# Substitutions in a minibinder against an HTH lysR-type domain-containing protein

The target is an HTH lysR-type domain-containing protein from Motiliproteus sp. MSK22-1.

Target sequence: MGGSVMHDRRLIRLARQNLNLLVIFDALMTYRHLSQTAKVLCISQPAVSHALKKLREHYSDELFIKRAGGMHPTPFAESIADSINMLCRSLIFPYLSRRTLIL

Starting binder sequence: MSEEEKEELRRELRKLLKPFVDVMKKMEKHGVISEEEAEEAIEEAKEAFRELSGAGSSVDKALEEFIEVFLFFLLFPPSQ

Predicted structure:
């Protein structure tokens, strides 16, 4: 019987629902194409596009700009890319492998 | 959990603090969060790490709480 468990569970659920946003950012840094990122992650291209929209809102930055040859990262996206990659490899992928999304 | 497993967990989690701090400072520099908000996020992550390091038999639950702090600040904008 928990007191404010509903509020704690809501924050936990929101955090877990957004885990994939950082994974999608990391994949976009690698593949530089929405469609190829979708194929590699085994999700739809609209799901990748939706995730990019949420990432843009969170970081107040375009993160990737459509140009000839695909998506090109902004200077801000480049500046956080290594750190996000480290977080994905060391925190998110091990956490997700516990019977959740596995990439 | 064995003492060897606990020590390995500490080493892995210490590796996470640096990239987290890097992202928070870059968000501050980019204008996404204030200097005060960045400092608060960094201190909360450090506190979560200290609490995790002191956790006895419930390492899995402490790890989940630690991850939630990181994900909260990495994925949710500070409220205006």
């Amino acid at each position: 019987m928990g007191g404010s468990v509903m509020h704690d569970r809501r924050l936990i659920r929101l955090a877990r629902q957004n885990l994939n946003l950082l994974v999608i950012f990391d994949a976009l840094m690698t593949y530089r194409h929405l469609s190829q990122t979708a194929k590699v992650l085994c999700i739809s291209q609209p799901a990748v596009s939706h995730a990019l929209k949420k990432l843009r809102e969170h970081y107040s930055d375009e993160l990737f700009i459509k140009r000839a040859g695909g998506m090109h990262p902004t200077p801000f996206a480049e500046s956080i890319a290594d750190s996000i990659n480290m977080l994905c490899r060391s925190l998110i992928f091990p956490y997700l492998s516990r019977r959740t999304l596995i990439l | 959990m064995s003492e060897e497993e606990k020590e390995e967990l500490r080493r892995e989690l210490r590796k996470l603090l640096k990239p987290f701090v890097d992202v928070m400072k870059k968000m501050e520099k980019h204008g996404v969060i204030s200097e005060e908000e960045a400092e608060e996020a960094i201190e909360e992550a450090k506190e979560a790490f200290r609490e995790l390091s002191g956790a006895g038999s419930s390492v899995d639950k402490a790890l989940e709480e630690f991850i939630e702090v990181f994900l909260f600040f990495l994925l949710f904008p500070p409220s205006q």

All structures and binding outcomes here come from computation, and none has been measured.

## 1. Positions 60 and 65

The first mutant changes binder aspartate 60 to glutamate and glutamate 65 to leucine. Asp60 only grazes target Arg98, and Glu65 has no lasting contact. Predicted binding is about the same, so the starting design stays. Neither new side chain engages the target. The binder shifts and loses its salt bridges to target Arg16, which suggests they contribute little.

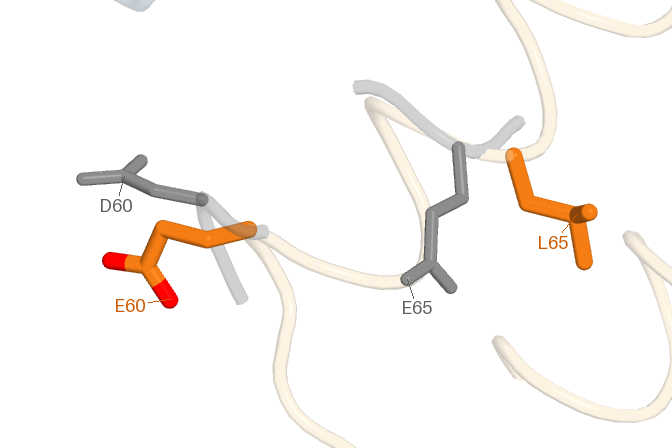
Aspartate 60 to glutamate and glutamate 65 to leucine, with the old binder overlaid on the new pose, old side chains gray, new ones orange and no target residue (blue in later close-ups) near enough to draw. These views use one predicted model apiece and draw its polar contacts as dashes; a bond that most other predictions lack is treated as absent in the text.

## 2. Positions 19 and 63

Binder proline 19 to alanine is paired with leucine 63 to isoleucine. Pro19 rests on target Ser83, Met86 and Leu87, and Leu63 on target Arg98. The mutant is a comparable predicted binder and is not kept. Ala19 retains the proline's partners, while Ile63 meets target Tyr95 instead. A small nonpolar residue seems sufficient at 19.

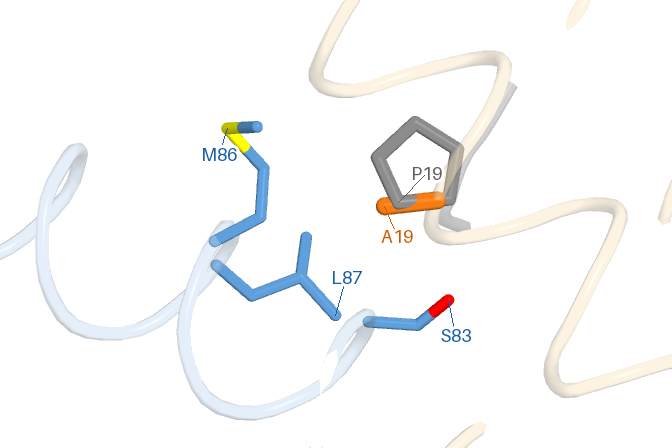
Proline 19 to alanine, with target Ser83, Met86 and Leu87.

## 3. Positions 64 and 68

This mutant changes binder glutamate 64 to alanine and glutamate 68 to proline. Both glutamates form salt bridges with target Arg16, and Glu68 also touches target Ile12. Predicted binding hardly changes, and the starting design remains. In a shifted pose, Pro68 lies against target Tyr95 and Ala64 brushes it. The salt bridges again look dispensable.

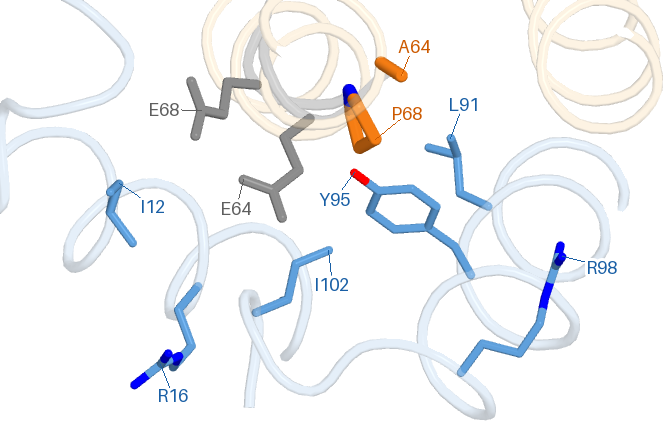
Glutamate 64 to alanine and glutamate 68 to proline, with target Ile12, Arg16 and Tyr95 among the residues drawn.

## 4. Positions 70 and 72

The binder substitutions are phenylalanine 70 to leucine and phenylalanine 72 to tyrosine. Phe70 sits against target Leu87 and Leu91, while Phe72 skims target Leu11. This is a better predicted binder and becomes the best design so far.

Leu70 keeps only target Leu91, and Tyr72 lightly touches target Asn18. The backbone of binder Leu71 gains a hydrogen bond to that asparagine and binder Leu75 settles against target His58, although the salt bridges to target Arg16 disappear. The helix may seat more favorably, but neither substitution can be credited alone.

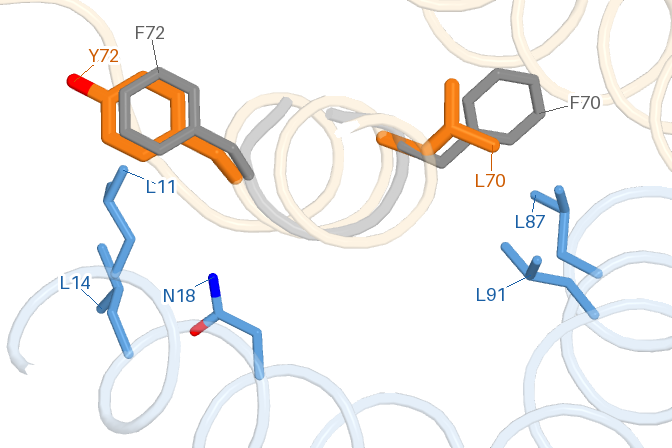
Phenylalanine 70 to leucine and phenylalanine 72 to tyrosine, with target Leu11, Leu14, Asn18, Leu87 and Leu91.

## 5. Positions 19 and 63

Binder proline 19 to aspartate accompanies leucine 63 to isoleucine. Pro19 contacts target Ser83, Met86 and Leu87, and Leu63 now only grazes target Arg98. The result is a poorer predicted binder, which is dropped. Asp19 keeps the same neighbors, Ile63 meets target Tyr95, and binder Leu71 loses its hydrogen bond. Since Ile63 is tolerated in mutant 2, the likelier cause is a charge placed against nonpolar methionine and leucine.

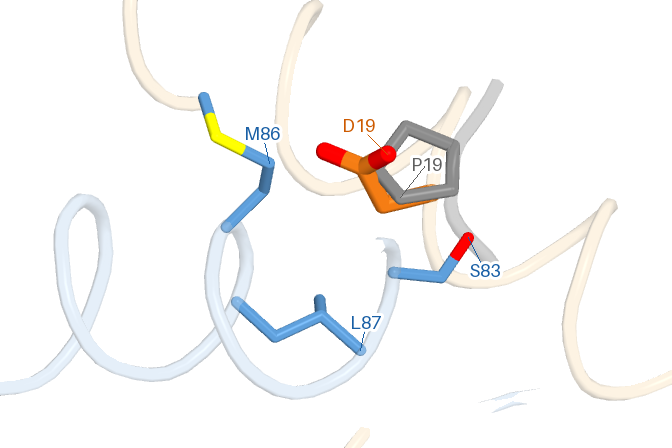
Proline 19 to aspartate, with target Ser83, Met86 and Leu87.

## 6. Positions 30 and 74

Here the binder takes histidine 30 to tyrosine and leucine 74 to glutamine. His30 hydrogen-bonds to target Asp61 and touches target Phe76. Leu74 nestles against target Leu22 and Leu87, with its backbone bonded to target Tyr59.

The mutant is a far poorer predicted binder and is discarded. Tyr30 keeps target Phe76 but loses Asp61, while Gln74 still touches target Leu22 and bonds to Tyr59 but loses Leu87. A polar amide probably suits this hydrophobic site badly, though either substitution could contribute.

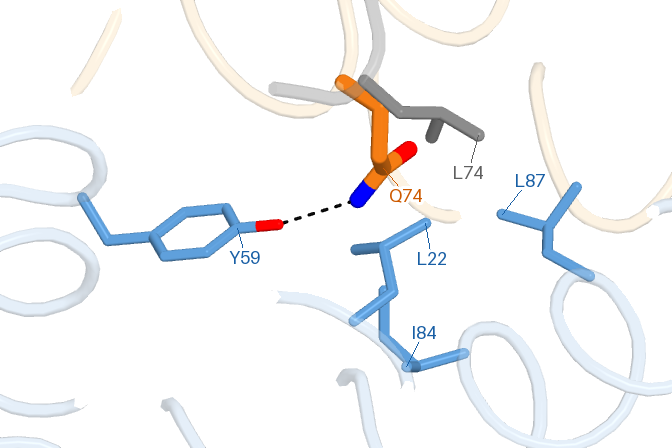
Leucine 74 to glutamine, with target Leu22, Tyr59, Ile84 and Leu87.

## 7. Positions 75 and 78

Binder leucine 75 to phenylalanine comes with proline 78 to alanine. Leu75 touches target Asn18, Leu21, Leu22, His58 and Tyr59, and its backbone bonds to the histidine. Pro78, in a loop, has no regular partner. Predicted binding is similar, so mutant 4 stands. Phe75 preserves these contacts and adds target Leu55, while Ala78 stays unengaged. The site appears to accept a ring without rewarding it.

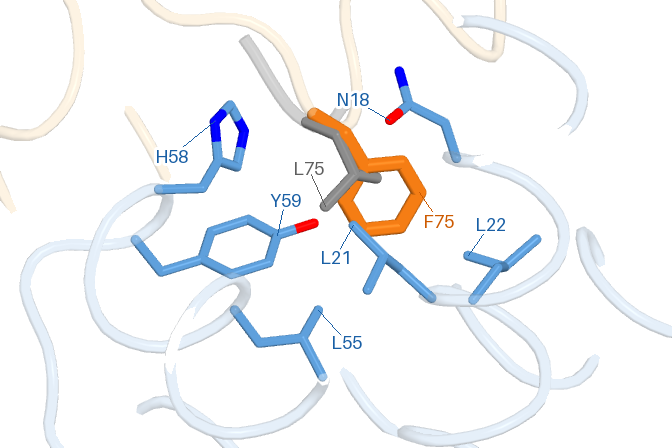
Leucine 75 to phenylalanine, with target Asn18, Leu21, Leu22, Leu55, His58 and Tyr59.

## 8. Positions 27 and 74

This mutant combines binder methionine 27 to arginine with leucine 74 to isoleucine. Met27 lies on target Tyr59, and Leu74 contacts target Leu22, Leu87 and Tyr59. It is a much poorer predicted binder and is set aside. The binder cannot be placed reliably, so its new contacts are unknown. Arginine may bring charge into a nonpolar patch, or isoleucine, which branches nearer the backbone, may fit badly.

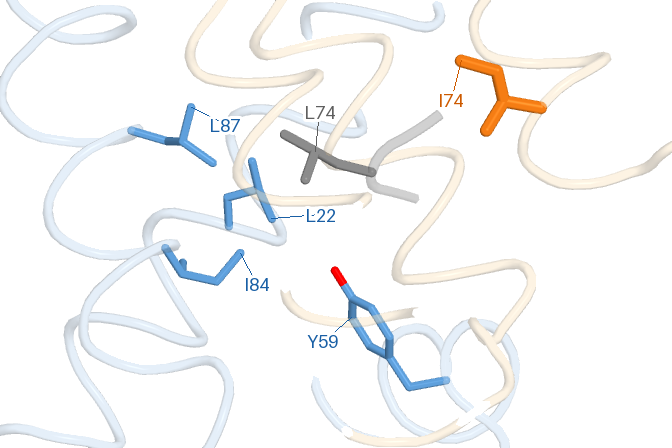
Leucine 74 to isoleucine, overlaid on the earlier design's pose, with target Leu22, Tyr59, Ile84 and Leu87.

## 9. Positions 1 and 22

The binder changes are methionine 1 to arginine and aspartate 22 to isoleucine. Met1 has no persistent contact, and Asp22 hydrogen-bonds to target Ser83. The mutant is neither a better nor a poorer predicted binder and is not adopted. Arg1 comes near the like-charged target Arg98, Ile22 merely brushes the serine, and binder Lys26 loses its bond to the backbone of target Ser79. Neither hydrogen bond seems essential.

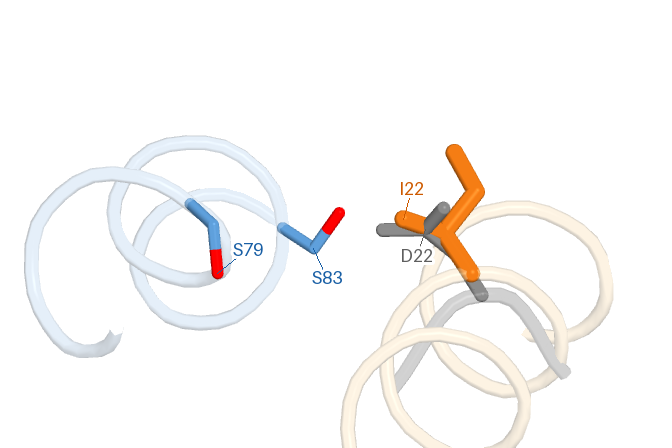
Aspartate 22 to isoleucine, with target Ser79 and Ser83.

## 10. Positions 20 and 75

Binder phenylalanine 20 to leucine joins leucine 75 to phenylalanine. Phe20 skims target Leu87, and Leu75 occupies the site around target Leu22 and His58. This pair gives a poorer predicted binder and is not retained.

Leu20 has no lasting contact, Phe75 again reaches target Leu55, and binder residues 71, 74 and 75 lose their backbone bonds to the target. Because Phe75 is tolerated in mutant 7, Leu20 or the combination is implicated. Phe20 may help brace the binder's own helices.

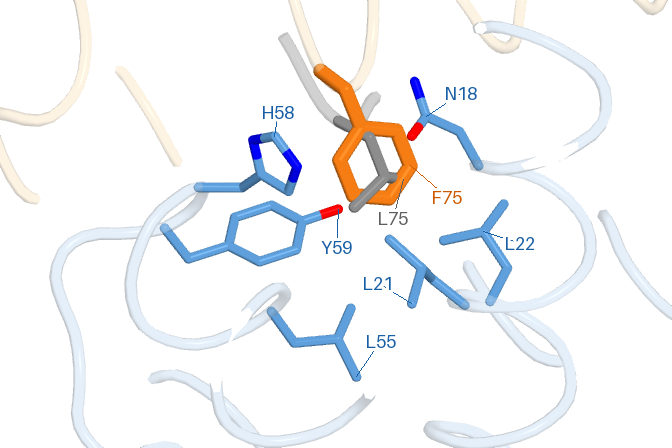
Leucine 75 to phenylalanine, with target Asn18, Leu21, Leu22, Leu55, His58 and Tyr59.

## 11. Positions 27 and 71

The substitutions are binder methionine 27 to glutamine and leucine 71 to methionine. Met27 touches target Tyr59, while Leu71 lies against target Ala15, Leu19 and Ile92 and bonds through its backbone to target Asn18. The mutant is a far poorer predicted binder and is rejected. No dependable binding arrangement emerges. As in mutant 8, a polar residue replaces Met27, which hints at a need for hydrophobicity there, but flexible Met71 could also be responsible.

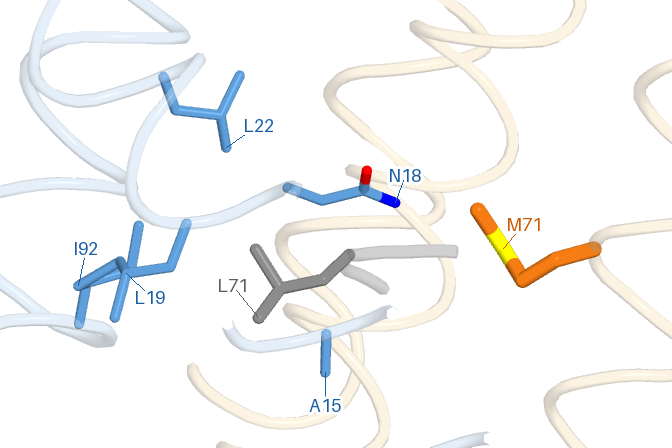
Leucine 71 to methionine, overlaid on the earlier design's pose, with target Ala15, Asn18, Leu19, Leu22 and Ile92.

## 12. Positions 72 and 75

Binder tyrosine 72 to threonine is combined with leucine 75 to valine. Tyr72 grazes target Asn18, and Leu75 spans target Asn18, Leu21, Leu22, His58 and Tyr59. Predicted binding stays level, leaving mutant 4 in place. Thr72 is disengaged, and Val75 touches only target Asn18 and Leu22 while keeping the backbone bond to target His58. That bond may matter more than side-chain size.

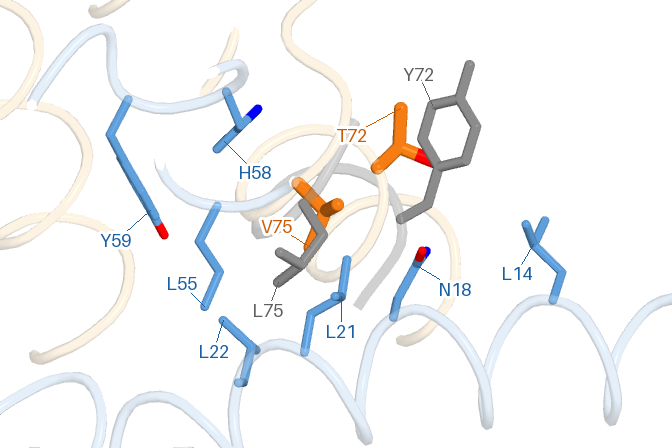
Tyrosine 72 to threonine and leucine 75 to valine, with target Asn18, Leu22 and His58 among the residues drawn.

## 13. Positions 72 and 75

From the same contacts, the binder now takes tyrosine 72 to phenylalanine and leucine 75 to lysine. It is an equivalent predicted binder and is not carried forward. The pose moves, Phe72 has no regular partner, and Lys75 leans on target Leu21 with the backbone bond to target His58 intact. Lysine's long chain may let its charge escape to solvent.

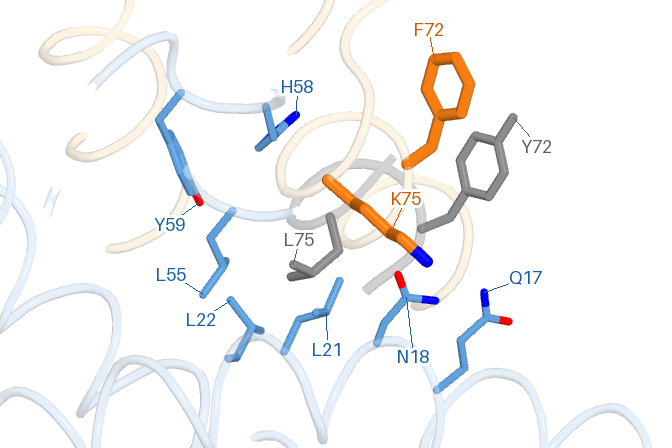
Tyrosine 72 to phenylalanine and leucine 75 to lysine, with target Asn18, Leu21 and His58 among the residues drawn.

## 14. Positions 16 and 74

This mutant carries binder leucine 16 to phenylalanine and leucine 74 to asparagine. Leu16 rests on target Leu87, Ser90 and Leu91, and Leu74 on target Leu22 and Leu87. A much poorer predicted binder results and is dropped. Phe16 loses target Leu87, and Asn74 keeps only the backbone bond to target Tyr59. With glutamine and isoleucine also appearing in much poorer mutants, position 74 probably needs both leucine's shape and its hydrophobicity, although it is never changed alone.

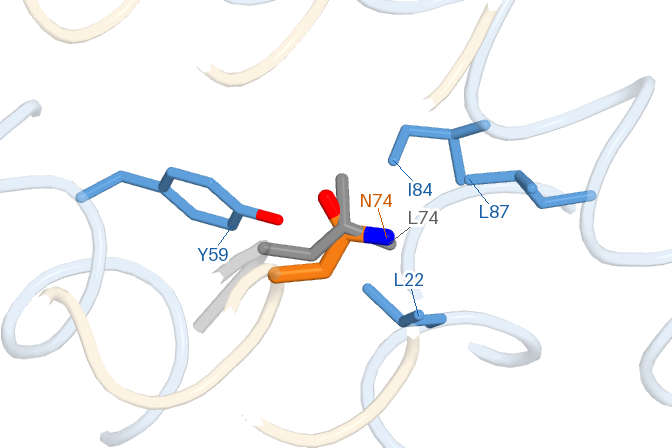
Leucine 74 to asparagine, with target Leu22, Tyr59, Ile84 and Leu87.

## 15. Positions 26 and 30

Binder lysine 26 to asparagine is paired with histidine 30 to tyrosine. Lys26 touches target Ser79 and Ile80 and bonds to the serine's backbone. His30 bonds to target Asp61 and touches target Phe76. The mutant is a better predicted binder and replaces mutant 4 as the best design so far.

Asn26 touches only target Ser79, while Tyr30 covers target Pro75, Phe76 and Ser79. Binder Met27 and Val32 also close onto that phenylalanine. Wider nonpolar contact plausibly outweighs the lost hydrogen bonds, though the substitutions share the credit. Tyr30's presence here also points to Gln74 as the liability in mutant 6.

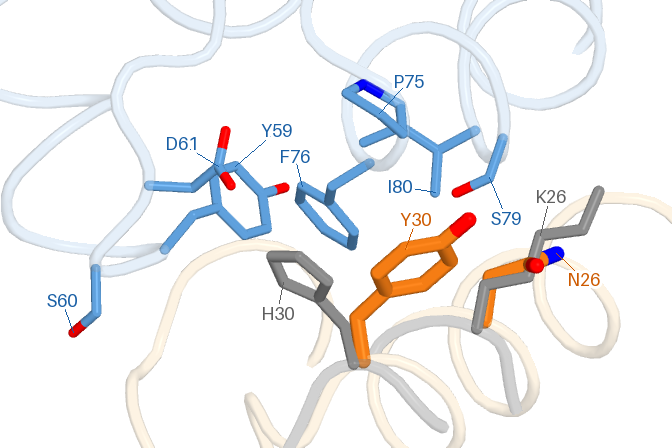
Lysine 26 to asparagine and histidine 30 to tyrosine, with target Asp61, Pro75, Phe76 and Ser79 among the residues drawn.

## 16. Positions 16 and 64

The binder takes leucine 16 to lysine and glutamate 64 to glutamine. Leu16 contacts target Leu87, Ser90 and Leu91, and Glu64 lies against target Tyr95. This is a far poorer predicted binder and is not kept. Gln64 retains the tyrosine, whereas Lys16 loses all lasting contact. Since mutant 3 tolerates alanine at 64, the loss of hydrophobic packing at 16 is the likely cause.

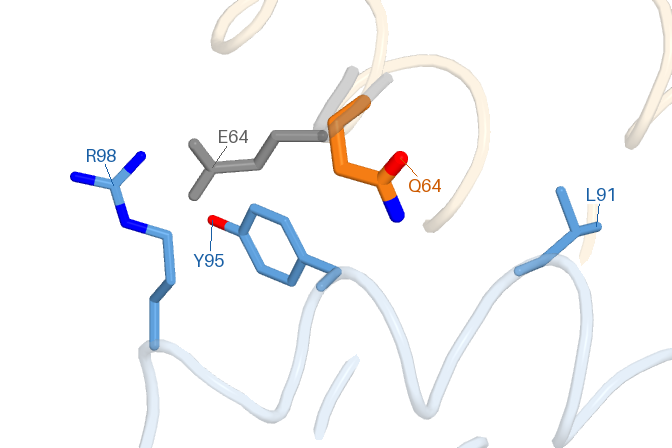
Glutamate 64 to glutamine, with target Leu91, Tyr95 and Arg98.

## The final design and what the predictions favor

Mutant 15 is the best overall, a far better predicted binder than the start, with a confidently modelled interface. It carries lysine 26 to asparagine, histidine 30 to tyrosine, phenylalanine 70 to leucine and phenylalanine 72 to tyrosine.

Final binder sequence: MSEEEKEELRRELRKLLKPFVDVMKNMEKYGVISEEEAEEAIEEAKEAFRELSGAGSSVDKALEEFIEVLLYFLLFPPSQ

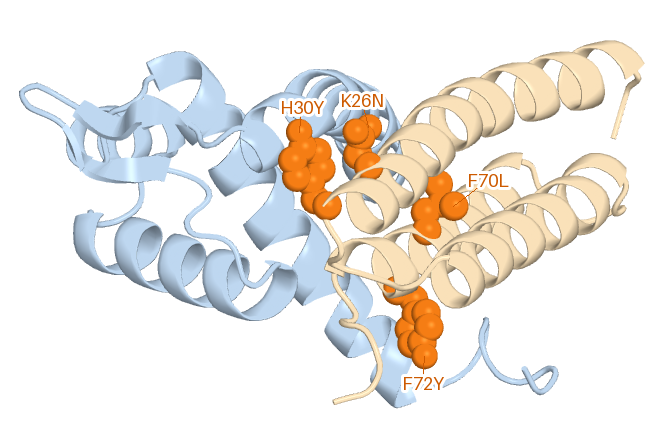
The whole final complex, with the target pale blue, the binder pale orange and side chains that differ from the start as orange spheres.

The predictions favor a largely hydrophobic interface, though paired substitutions make each assignment an inference. They favor leucine at binder positions 16, 71 and 74, against a surface including target Leu19, Leu22, Leu87 and Leu91. Binder position 19 suits a small nonpolar residue, and Met27 and Tyr30 suit the patch around target Tyr59 and Phe76, accompanied by Asn26. Leu70 with Tyr72 is preferred to the starting phenylalanines, and Phe20 is best retained.

Binder position 75 accepts varied side chains in mutants that preserve its backbone bond to target His58, while salt bridges to target Arg16 appear optional. The changes to avoid are charge at binder positions 16 and 19, polar residues at 27, and replacement of Leu74, even by isoleucine.